# Editing an antibody Fv against a BlaI/MecI/CopY family regulator

The target was a BlaI/MecI/CopY family transcriptional regulator from Duncaniella muris, possibly just one domain of it.

Target sequence: MMEQLTKREEEVMNKFWEKGEATVKEIIATYPEPRPSRTAISTFVKFLVDKGFLGHKPAGNNGFIYYPLIQ

The binder was an antibody Fv. Binder residues are marked HC (heavy chain) or LC (light chain) and numbered sequentially along each chain, while unmarked residues belong to the target.

Starting design: VH: QVQLQQSGAELAKPGASVNLSCKASGYDFTLHDLHWVKQRPGQGLEWIGYILLEYGFGSYNQQFKDKATLTADKSSSTAYMQLSRLTYEDSSVYYCARLDNYDDSSLYGFDVWGTGTTVTVSS VL: DVLMTQIPLSLPVSLGDQASISCRSSQNVPEWEGDTLFEWYLQKPGQSPKLLIYKASNRASGVPDRFSGSGSGTDFTLKISRVEAEDLGVYYCFQDNLLTFTFGSGTKLEIK

Predicted complex (target, then binder):
Amino acid sequence: MMEQLTKREEEVMNKFWEKGEATVKEIIATYPEPRPSRTAISTFVKFLVDKGFLGHKPAGNNGFIYYPLIQ
Amino acid sequence: QVQLQQSGAELAKPGASVNLSCKASGYDFTLHDLHWVKQRPGQGLEWIGYILLEYGFGSYNQQFKDKATLTADKSSSTAYMQLSRLTYEDSSVYYCARLDNYDDSSLYGFDVWGTGTTVTVSS
Amino acid sequence: DVLMTQIPLSLPVSLGDQASISCRSSQNVPEWEGDTLFEWYLQKPGQSPKLLIYKASNRASGVPDRFSGSGSGTDFTLKISRVEAEDLGVYYCFQDNLLTFTFGSGTKLEIK
């Protein structure tokens, strides 16, 4: 059975579908003020990675660049 | 003026559950992440988890994922931690603490701590 | 999992001494916008922990300038230039690893 996205996971996943690839910082920047915390966005990105919606690669500063695996 | 007020001491038997509360005042409750920390008598600090208050979503240290459940009530500015299936090792002081980790904040740390709630598990 | 090891576990001093506490992380401590997500806390007897140092080297409000933090990567140091009685207690290092958060093992600063 395919895992379903929660409302918040879908919201974040839509940001990645629009941007292509992005860091957590770049995703936070797409939100209007007040912006979500870095912990909040990182949490939902981790869930999207765990569910197979996002892949990741090193960003060169101890962070990651994330990209959609599912269209 | 920013305060985290924690509920009073709990005495419970092994196998029971307790619900601890942490009431925030003096700031916008949903604009800071709230964390919980355990300290056994004479021991160090252990991070339990956080709740994303905007979303009502809890995330946990793996060691606590089957022990603690984090919730919140935005209307009362109160966060809760339920501890389940208590054992003697759960006897501790439990703190709530506010972490400022927002992108444009000048503070990056647990800048406000509750006073702690002592839980004693005794038969 | 990240491990944060503090040395020493107990640091007996005389008042007026310099004190130095080390914290080593098993993994590089992350940076956010160039800032190291690393902190020091002091817990005095019978009190909640209090923030001393954030971003590895910045003193929190009200912290005397005899406290200084330094380090990067995996190795961090807290120094107290002249220990006063109010400095006694347990010092904890702390790492924000974005999704997980870890306290160090603790160092008890106490009178000889």

The starting site centered on the helix spanning R38 to F47 and the preceding loop, P34 to S37, with R8, V24, K25 and I28 alongside. All structures and binding outcomes here were computed, not measured. Each trial was built on the best design so far, the current lead, and compared with it.

## 1. LC L98W

LC L98, in CDR-L3, packed on R38. The complex bearing LC L98W was predicted to be tighter than the starting one, so this variant became the current lead.

The tryptophan lay against N62 and G63 instead. HC D33 gained packing and a hydrogen bond with T39, which LC L99 now touched too. The broad indole probably helped by covering a loop that leucine had not reached.

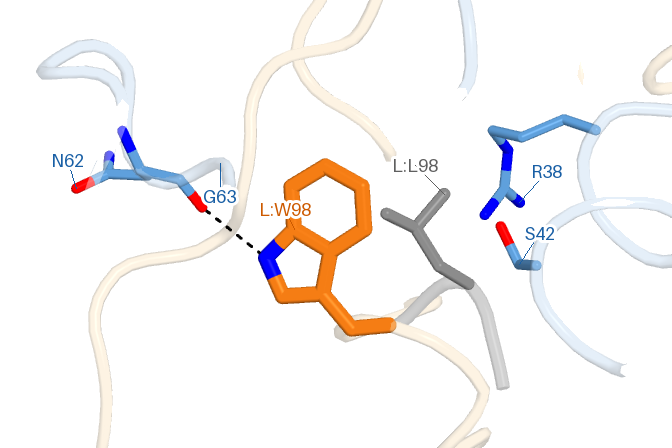
LC L98W with target R38, S42, N62 and G63; in the close-ups, the old side chain is gray, the new one orange and target residues blue. Here and below, any dashes link polar atoms that lie close in one sampled model; the text follows the consensus of the predictions, so the two can differ.

## 2. HC Y55L

HC Y55, in CDR-H2, rested against R8 and F44. Following HC Y55L, the modeled complex was far less stable, and the edit was dropped.

No reliable pose emerged, so the new contacts were unknown. A flat ring suits both an arginine and a phenylalanine neighbor, and the shorter, branched leucine plausibly could not replace it.

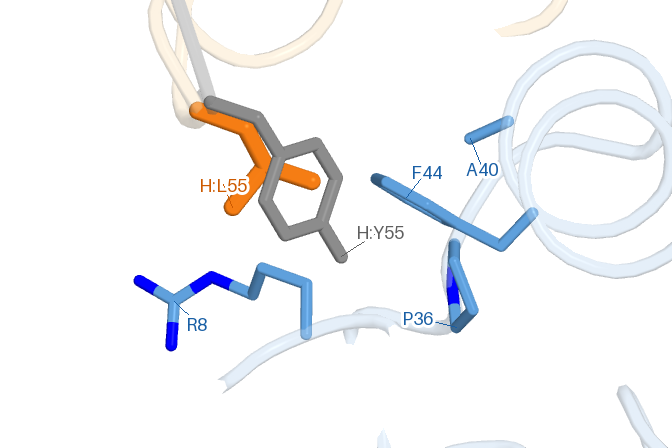
HC Y55L laid onto the earlier design's pose, with target R8, P36, A40 and F44.

## 3. HC L99S and LC L99Y

HC L99, in CDR-H3, only grazed T39, whereas LC L99, in CDR-L3, sat against T39, S42, T43 and K46. The predicted consequence of HC L99S with LC L99Y was a loss of binding, and neither was kept.

The serine made no lasting contact and the tyrosine retained only K46. LC W98 picked up R38, but HC L31 lost P34, HC L52 lost F44, and the HC D33 bond to T39 disappeared. Tyrosine may have fitted poorly against the helix, though the serine could also have been responsible.

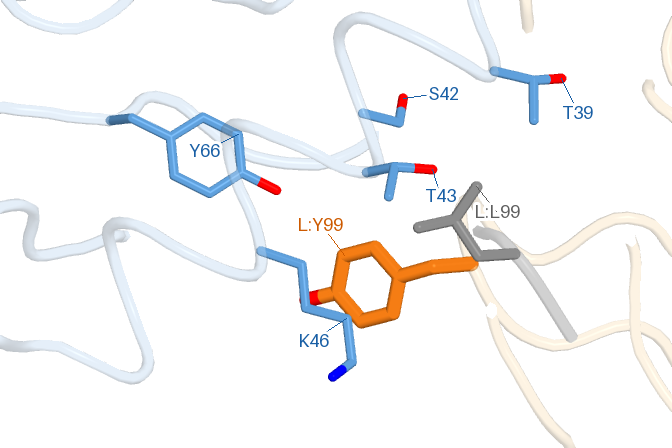
LC L99Y with target T39, S42, T43, K46 and Y66.

## 4. LC L37I

LC L37, in CDR-L1, just brushed R38. When LC L37I was modeled, the complex was destabilized, so the current lead stayed.

Isoleucine made equally little contact, but its surroundings changed. HC D33 and HC L52 came off T39, LC W98 touched R38, and HC D104 approached the like-charged target E33. The effect was probably indirect, perhaps through the way this side chain supported nearby loops.

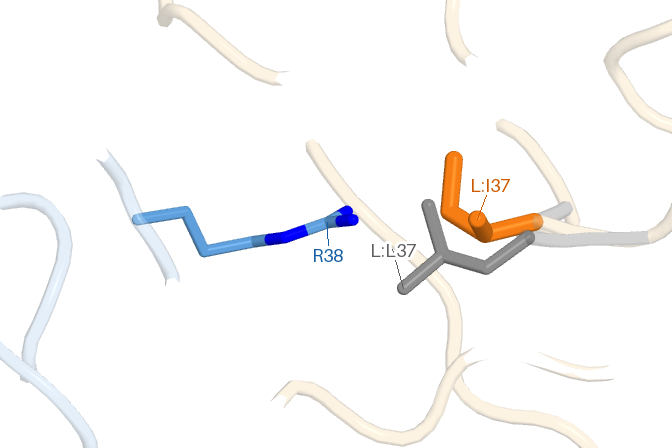
LC L37I with target R38.

## 5. HC D33T and LC D96L

HC D33, in CDR-H1, hydrogen-bonded to S37 and T39, and LC D96, in CDR-L3, formed a salt bridge with R38. Together, HC D33T and LC D96L sharply reduced predicted binding and were discarded.

The variant could not be placed on the target with confidence. Leucine cannot pair with arginine's charge, and threonine is a poorer hydrogen-bond acceptor than aspartate. Either change could have done the damage, and the trial did not separate them.

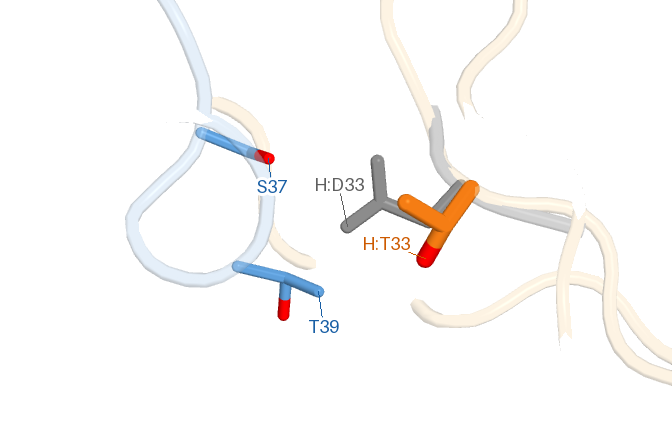
HC D33T laid onto the earlier design's pose, with target S37 and T39.

## 6. HC L52M and LC E33Y

HC L52, in CDR-H2, nestled among T39, A40, T43 and F44, while LC E33, in CDR-L1, leaned on K25. After HC L52M and LC E33Y, the binder was expected to hold on more loosely than the current lead, which was retained.

The Fv adopted a different pose, with the methionine on I28 and the tyrosine on F47. Losing either leucine's compact fit or the negative charge near K25 might have disfavored the original arrangement.

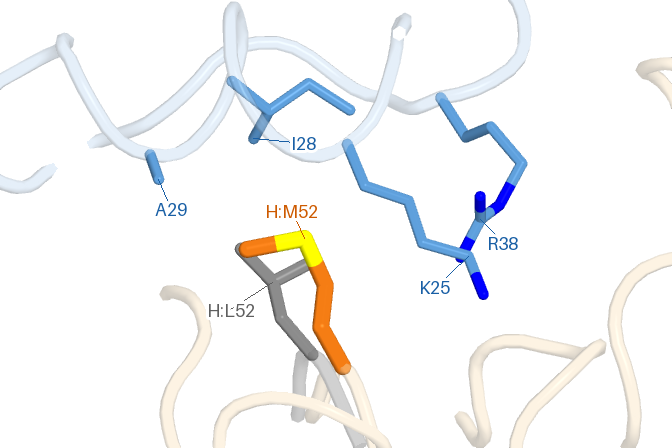
HC L52M with target K25, I28, A29 and R38, with the old binder laid onto the new pose.

## 7. LC L37Y

This trial returned to LC L37 and its glancing contact with R38. The complex bearing LC L37Y was predicted to be looser than with the current lead, and leucine stayed.

Tyrosine did pack on R38, as did LC W98, while HC Y102 gained P36 and HC D103 gained K25. However, HC D33 lost T39 and LC W32 lost I28. Since both isoleucine and tyrosine fared worse, leucine's shape may have mattered more for arranging its neighbors than for touching the target.

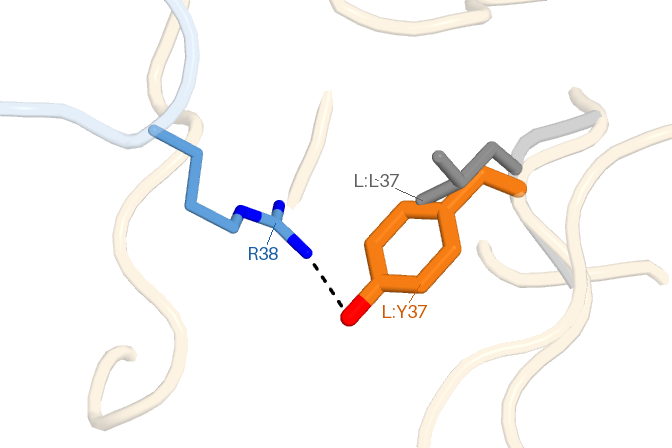
LC L37Y with target R38.

## 8. HC Y50T

HC Y50, in CDR-H2, packed on T39 and hydrogen-bonded to T43. Following HC Y50T, the computed complex was less stable, so the edit was not carried forward.

Threonine scarcely reached T39 and made no bond to T43. HC D33 lost its packing on T39, and HC F57 took over F44 from HC L52. Threonine has a hydroxyl too, but it apparently needed tyrosine's length to deliver it.

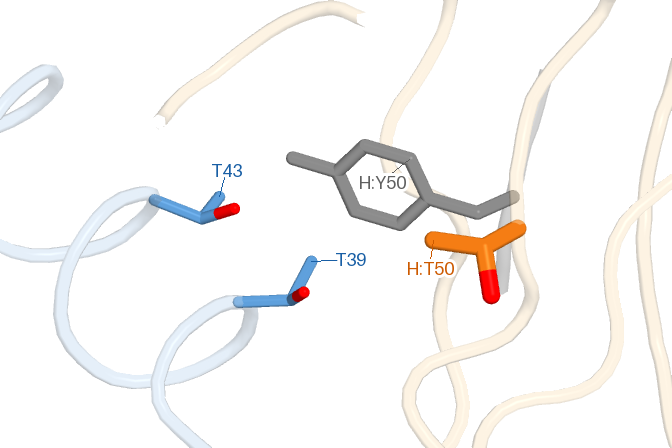
HC Y50T with target T39 and T43.

## 9. HC Y50W and HC F57Y

HC Y50 contacted T39 and T43, and its CDR-H2 neighbor HC F57 lay on T43 and F47. The predicted consequence of HC Y50W with HC F57Y was a large loss, and both were rejected.

The tryptophan packed on T39 and A40 without bonding to T43, and HC L52 lost T39. HC Y57 kept phenylalanine's partners. Both replacements of HC Y50 had now forfeited the T43 bond, which suggested that it mattered, although the added hydroxyl on HC Y57 could also have hurt.

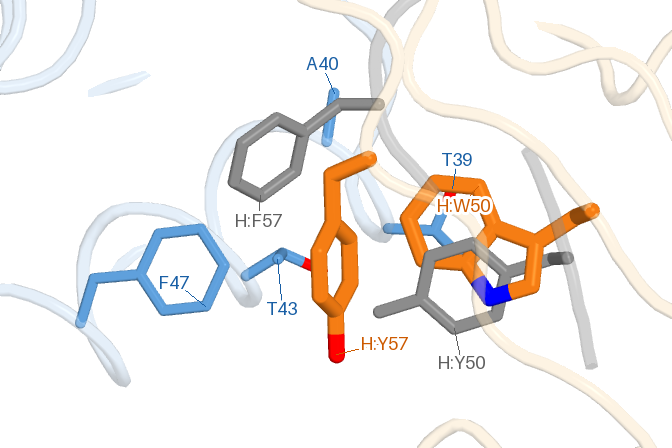
HC Y50W and HC F57Y with target T39, A40, T43 and F47.

## 10. LC L99V

LC L99 lay along the helix, touching T39, S42, T43 and K46. When LC L99V was modeled, the complex was strongly destabilized, and the current lead was unchanged.

The prediction gave no dependable pose. Valine is shorter and branches nearer the backbone, so it probably could not fill the same space. Alongside the tyrosine variant in trial 3, this pointed to a need for leucine's particular shape, beyond simple hydrophobicity.

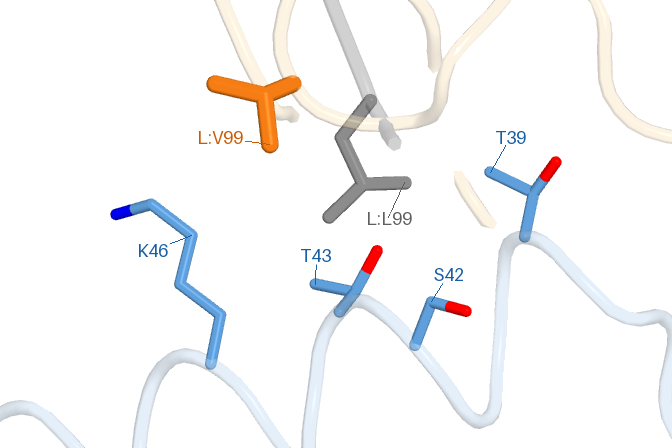
LC L99V laid onto the earlier design's pose, with target T39, S42, T43 and K46.

## 11. HC E54R

HC E54, in CDR-H2, had no consistent contact with the target. HC E54R improved predicted binding, and the variant became the current lead.

Arginine hydrogen-bonded to the P34 backbone and packed on P36, while HC Y55 gained a hydrogen bond to E11. A long hydrogen-bond donor can satisfy a backbone carbonyl where glutamate cannot, which likely explained the gain. HC D33 lost its T39 contacts here as well, so their disappearance in earlier trials need not have caused those setbacks.

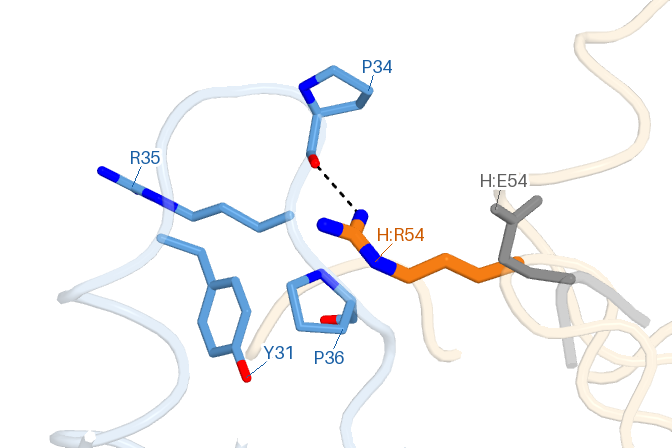
HC E54R with target Y31, P34, R35 and P36.

## 12. HC G56D and LC E31I

HC G56, in CDR-H2, made no lasting target contact, and LC E31, in CDR-L1, packed on N62. After HC G56D and LC E31I, the binder was predicted to hold on more tightly, and both edits entered the current lead.

The aspartate only skimmed R8, and the isoleucine stayed on N62. In CDR-H3, HC N101 gained a backbone-to-backbone hydrogen bond with R38, and HC Y102 settled on P36 and S37. A negative charge near R8 or a nonpolar surface against N62 might have helped, but neither edit was tested alone.

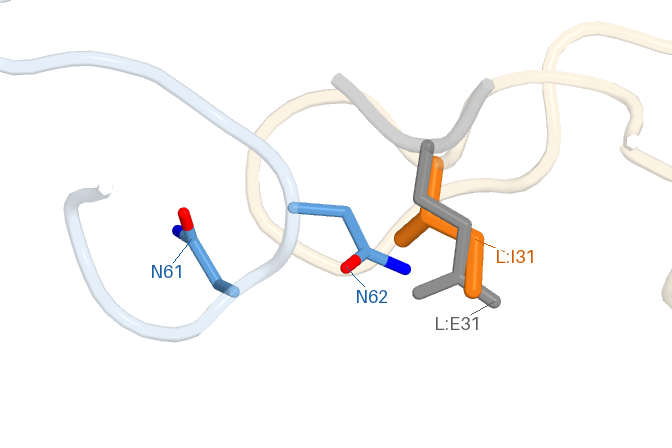
LC E31I with target N61 and N62.

## 13. HC L31A and HC N101D

HC L31, in CDR-H1, packed on P34, while HC N101 hydrogen-bonded to the R38 backbone and to T39. The complex bearing HC L31A and HC N101D was predicted to be about as tight as with the current lead, so neither was adopted.

The aspartate kept those bonds and added packing and a salt bridge with R38, plus a bond to the T39 backbone. The alanine lost P34, and HC Y102 left P36 and S37. Polar gains may have offset the lost packing.

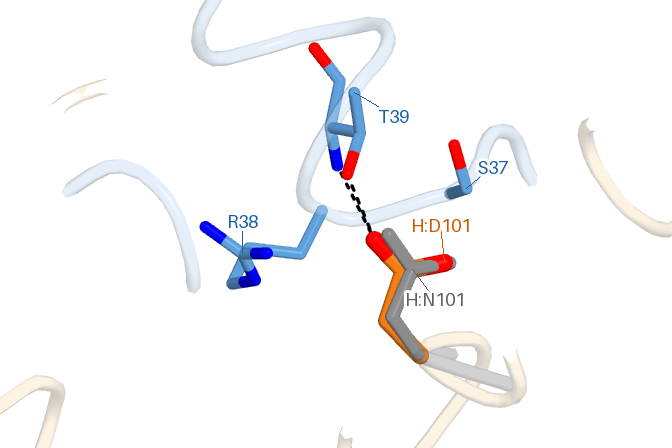
HC N101D with target S37, R38 and T39.

## 14. HC D103Y and HC Y108D

In CDR-H3, HC D103 had no stable contact and HC Y108 packed on R38. Following HC D103Y and HC Y108D, the modeled complex was about equally stable, and the current lead stayed.

HC Y103 packed on K25 and I28, and HC D108 formed a salt bridge with R38. Meanwhile, HC D104 lost its salt bridge with K25, and HC Y102 lost P36 and S37. The pair seemed to trade one set of interactions for a comparable one.

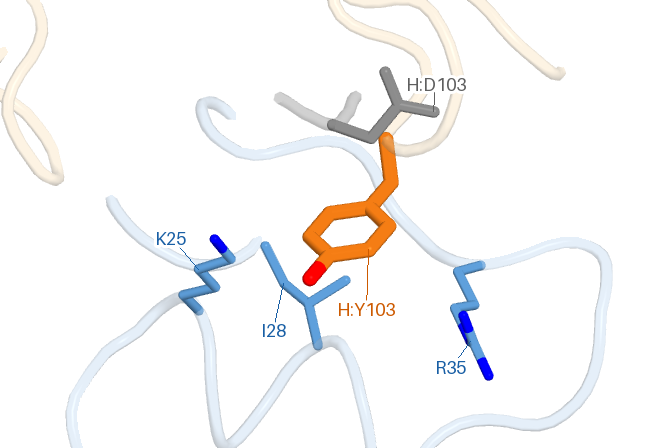
HC D103Y with target K25, I28 and R35.

## 15. LC E33D

LC E33 packed on K25 and by now formed a salt bridge with it. The predicted consequence of LC E33D was essentially no difference in binding, and glutamate was kept.

Aspartate preserved both interactions. LC I31 moved from N62 to N61, and LC W32 picked up I28. The flexible lysine could presumably accommodate an acid of either length.

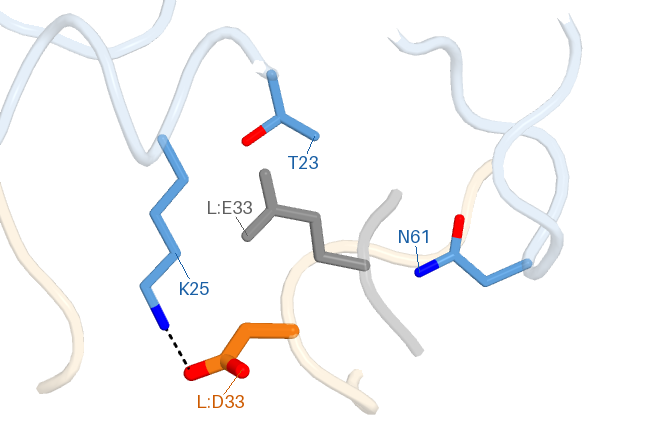
LC E33D with target T23, K25 and N61.

## What this target wants from a binder

The best design came from trial 12 and carried LC L98W, HC E54R, HC G56D and LC E31I. It was predicted to bind far better than the start, with a confidently modeled interface.

Final design: VH: QVQLQQSGAELAKPGASVNLSCKASGYDFTLHDLHWVKQRPGQGLEWIGYILLRYDFGSYNQQFKDKATLTADKSSSTAYMQLSRLTYEDSSVYYCARLDNYDDSSLYGFDVWGTGTTVTVSS VL: DVLMTQIPLSLPVSLGDQASISCRSSQNVPIWEGDTLFEWYLQKPGQSPKLLIYKASNRASGVPDRFSGSGSGTDFTLKISRVEAEDLGVYYCFQDNWLTFTFGSGTKLEIK

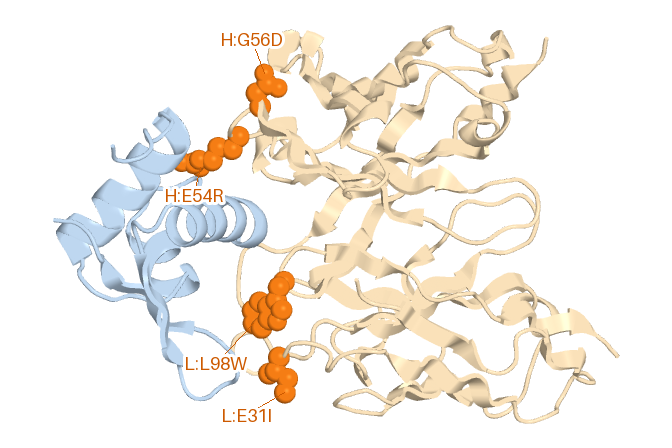
The whole final complex, with the target pale blue, the binder pale orange and side chains that differ from the start as orange spheres.

On the central helix, the predictions favored leucine at LC 99, a tyrosine at HC 50 reaching T43, and an aromatic tyrosine at HC 55 against R8 and F44. HC L52 and HC F57 completed that packing, though they were only edited in pairs.

The polar contacts included HC D33 with S37, LC D96 with R38, HC N101 with R38 and T39, and acids near K25, where LC 33 accepted either length. At the edges, the predictions favored arginine at HC 54 for the P34 backbone and tryptophan at LC 98 for the N62 to F64 stretch, where it finally rested on F64. HC D56 and LC I31 were supported only together.

The predictions argued against shrinking HC Y50, HC Y55 or LC L99, removing HC D33 and LC D96 together, or replacing LC L37 just because it made little contact. Extra salt bridges to R38 brought no net predicted gain in variants that gave up contacts elsewhere.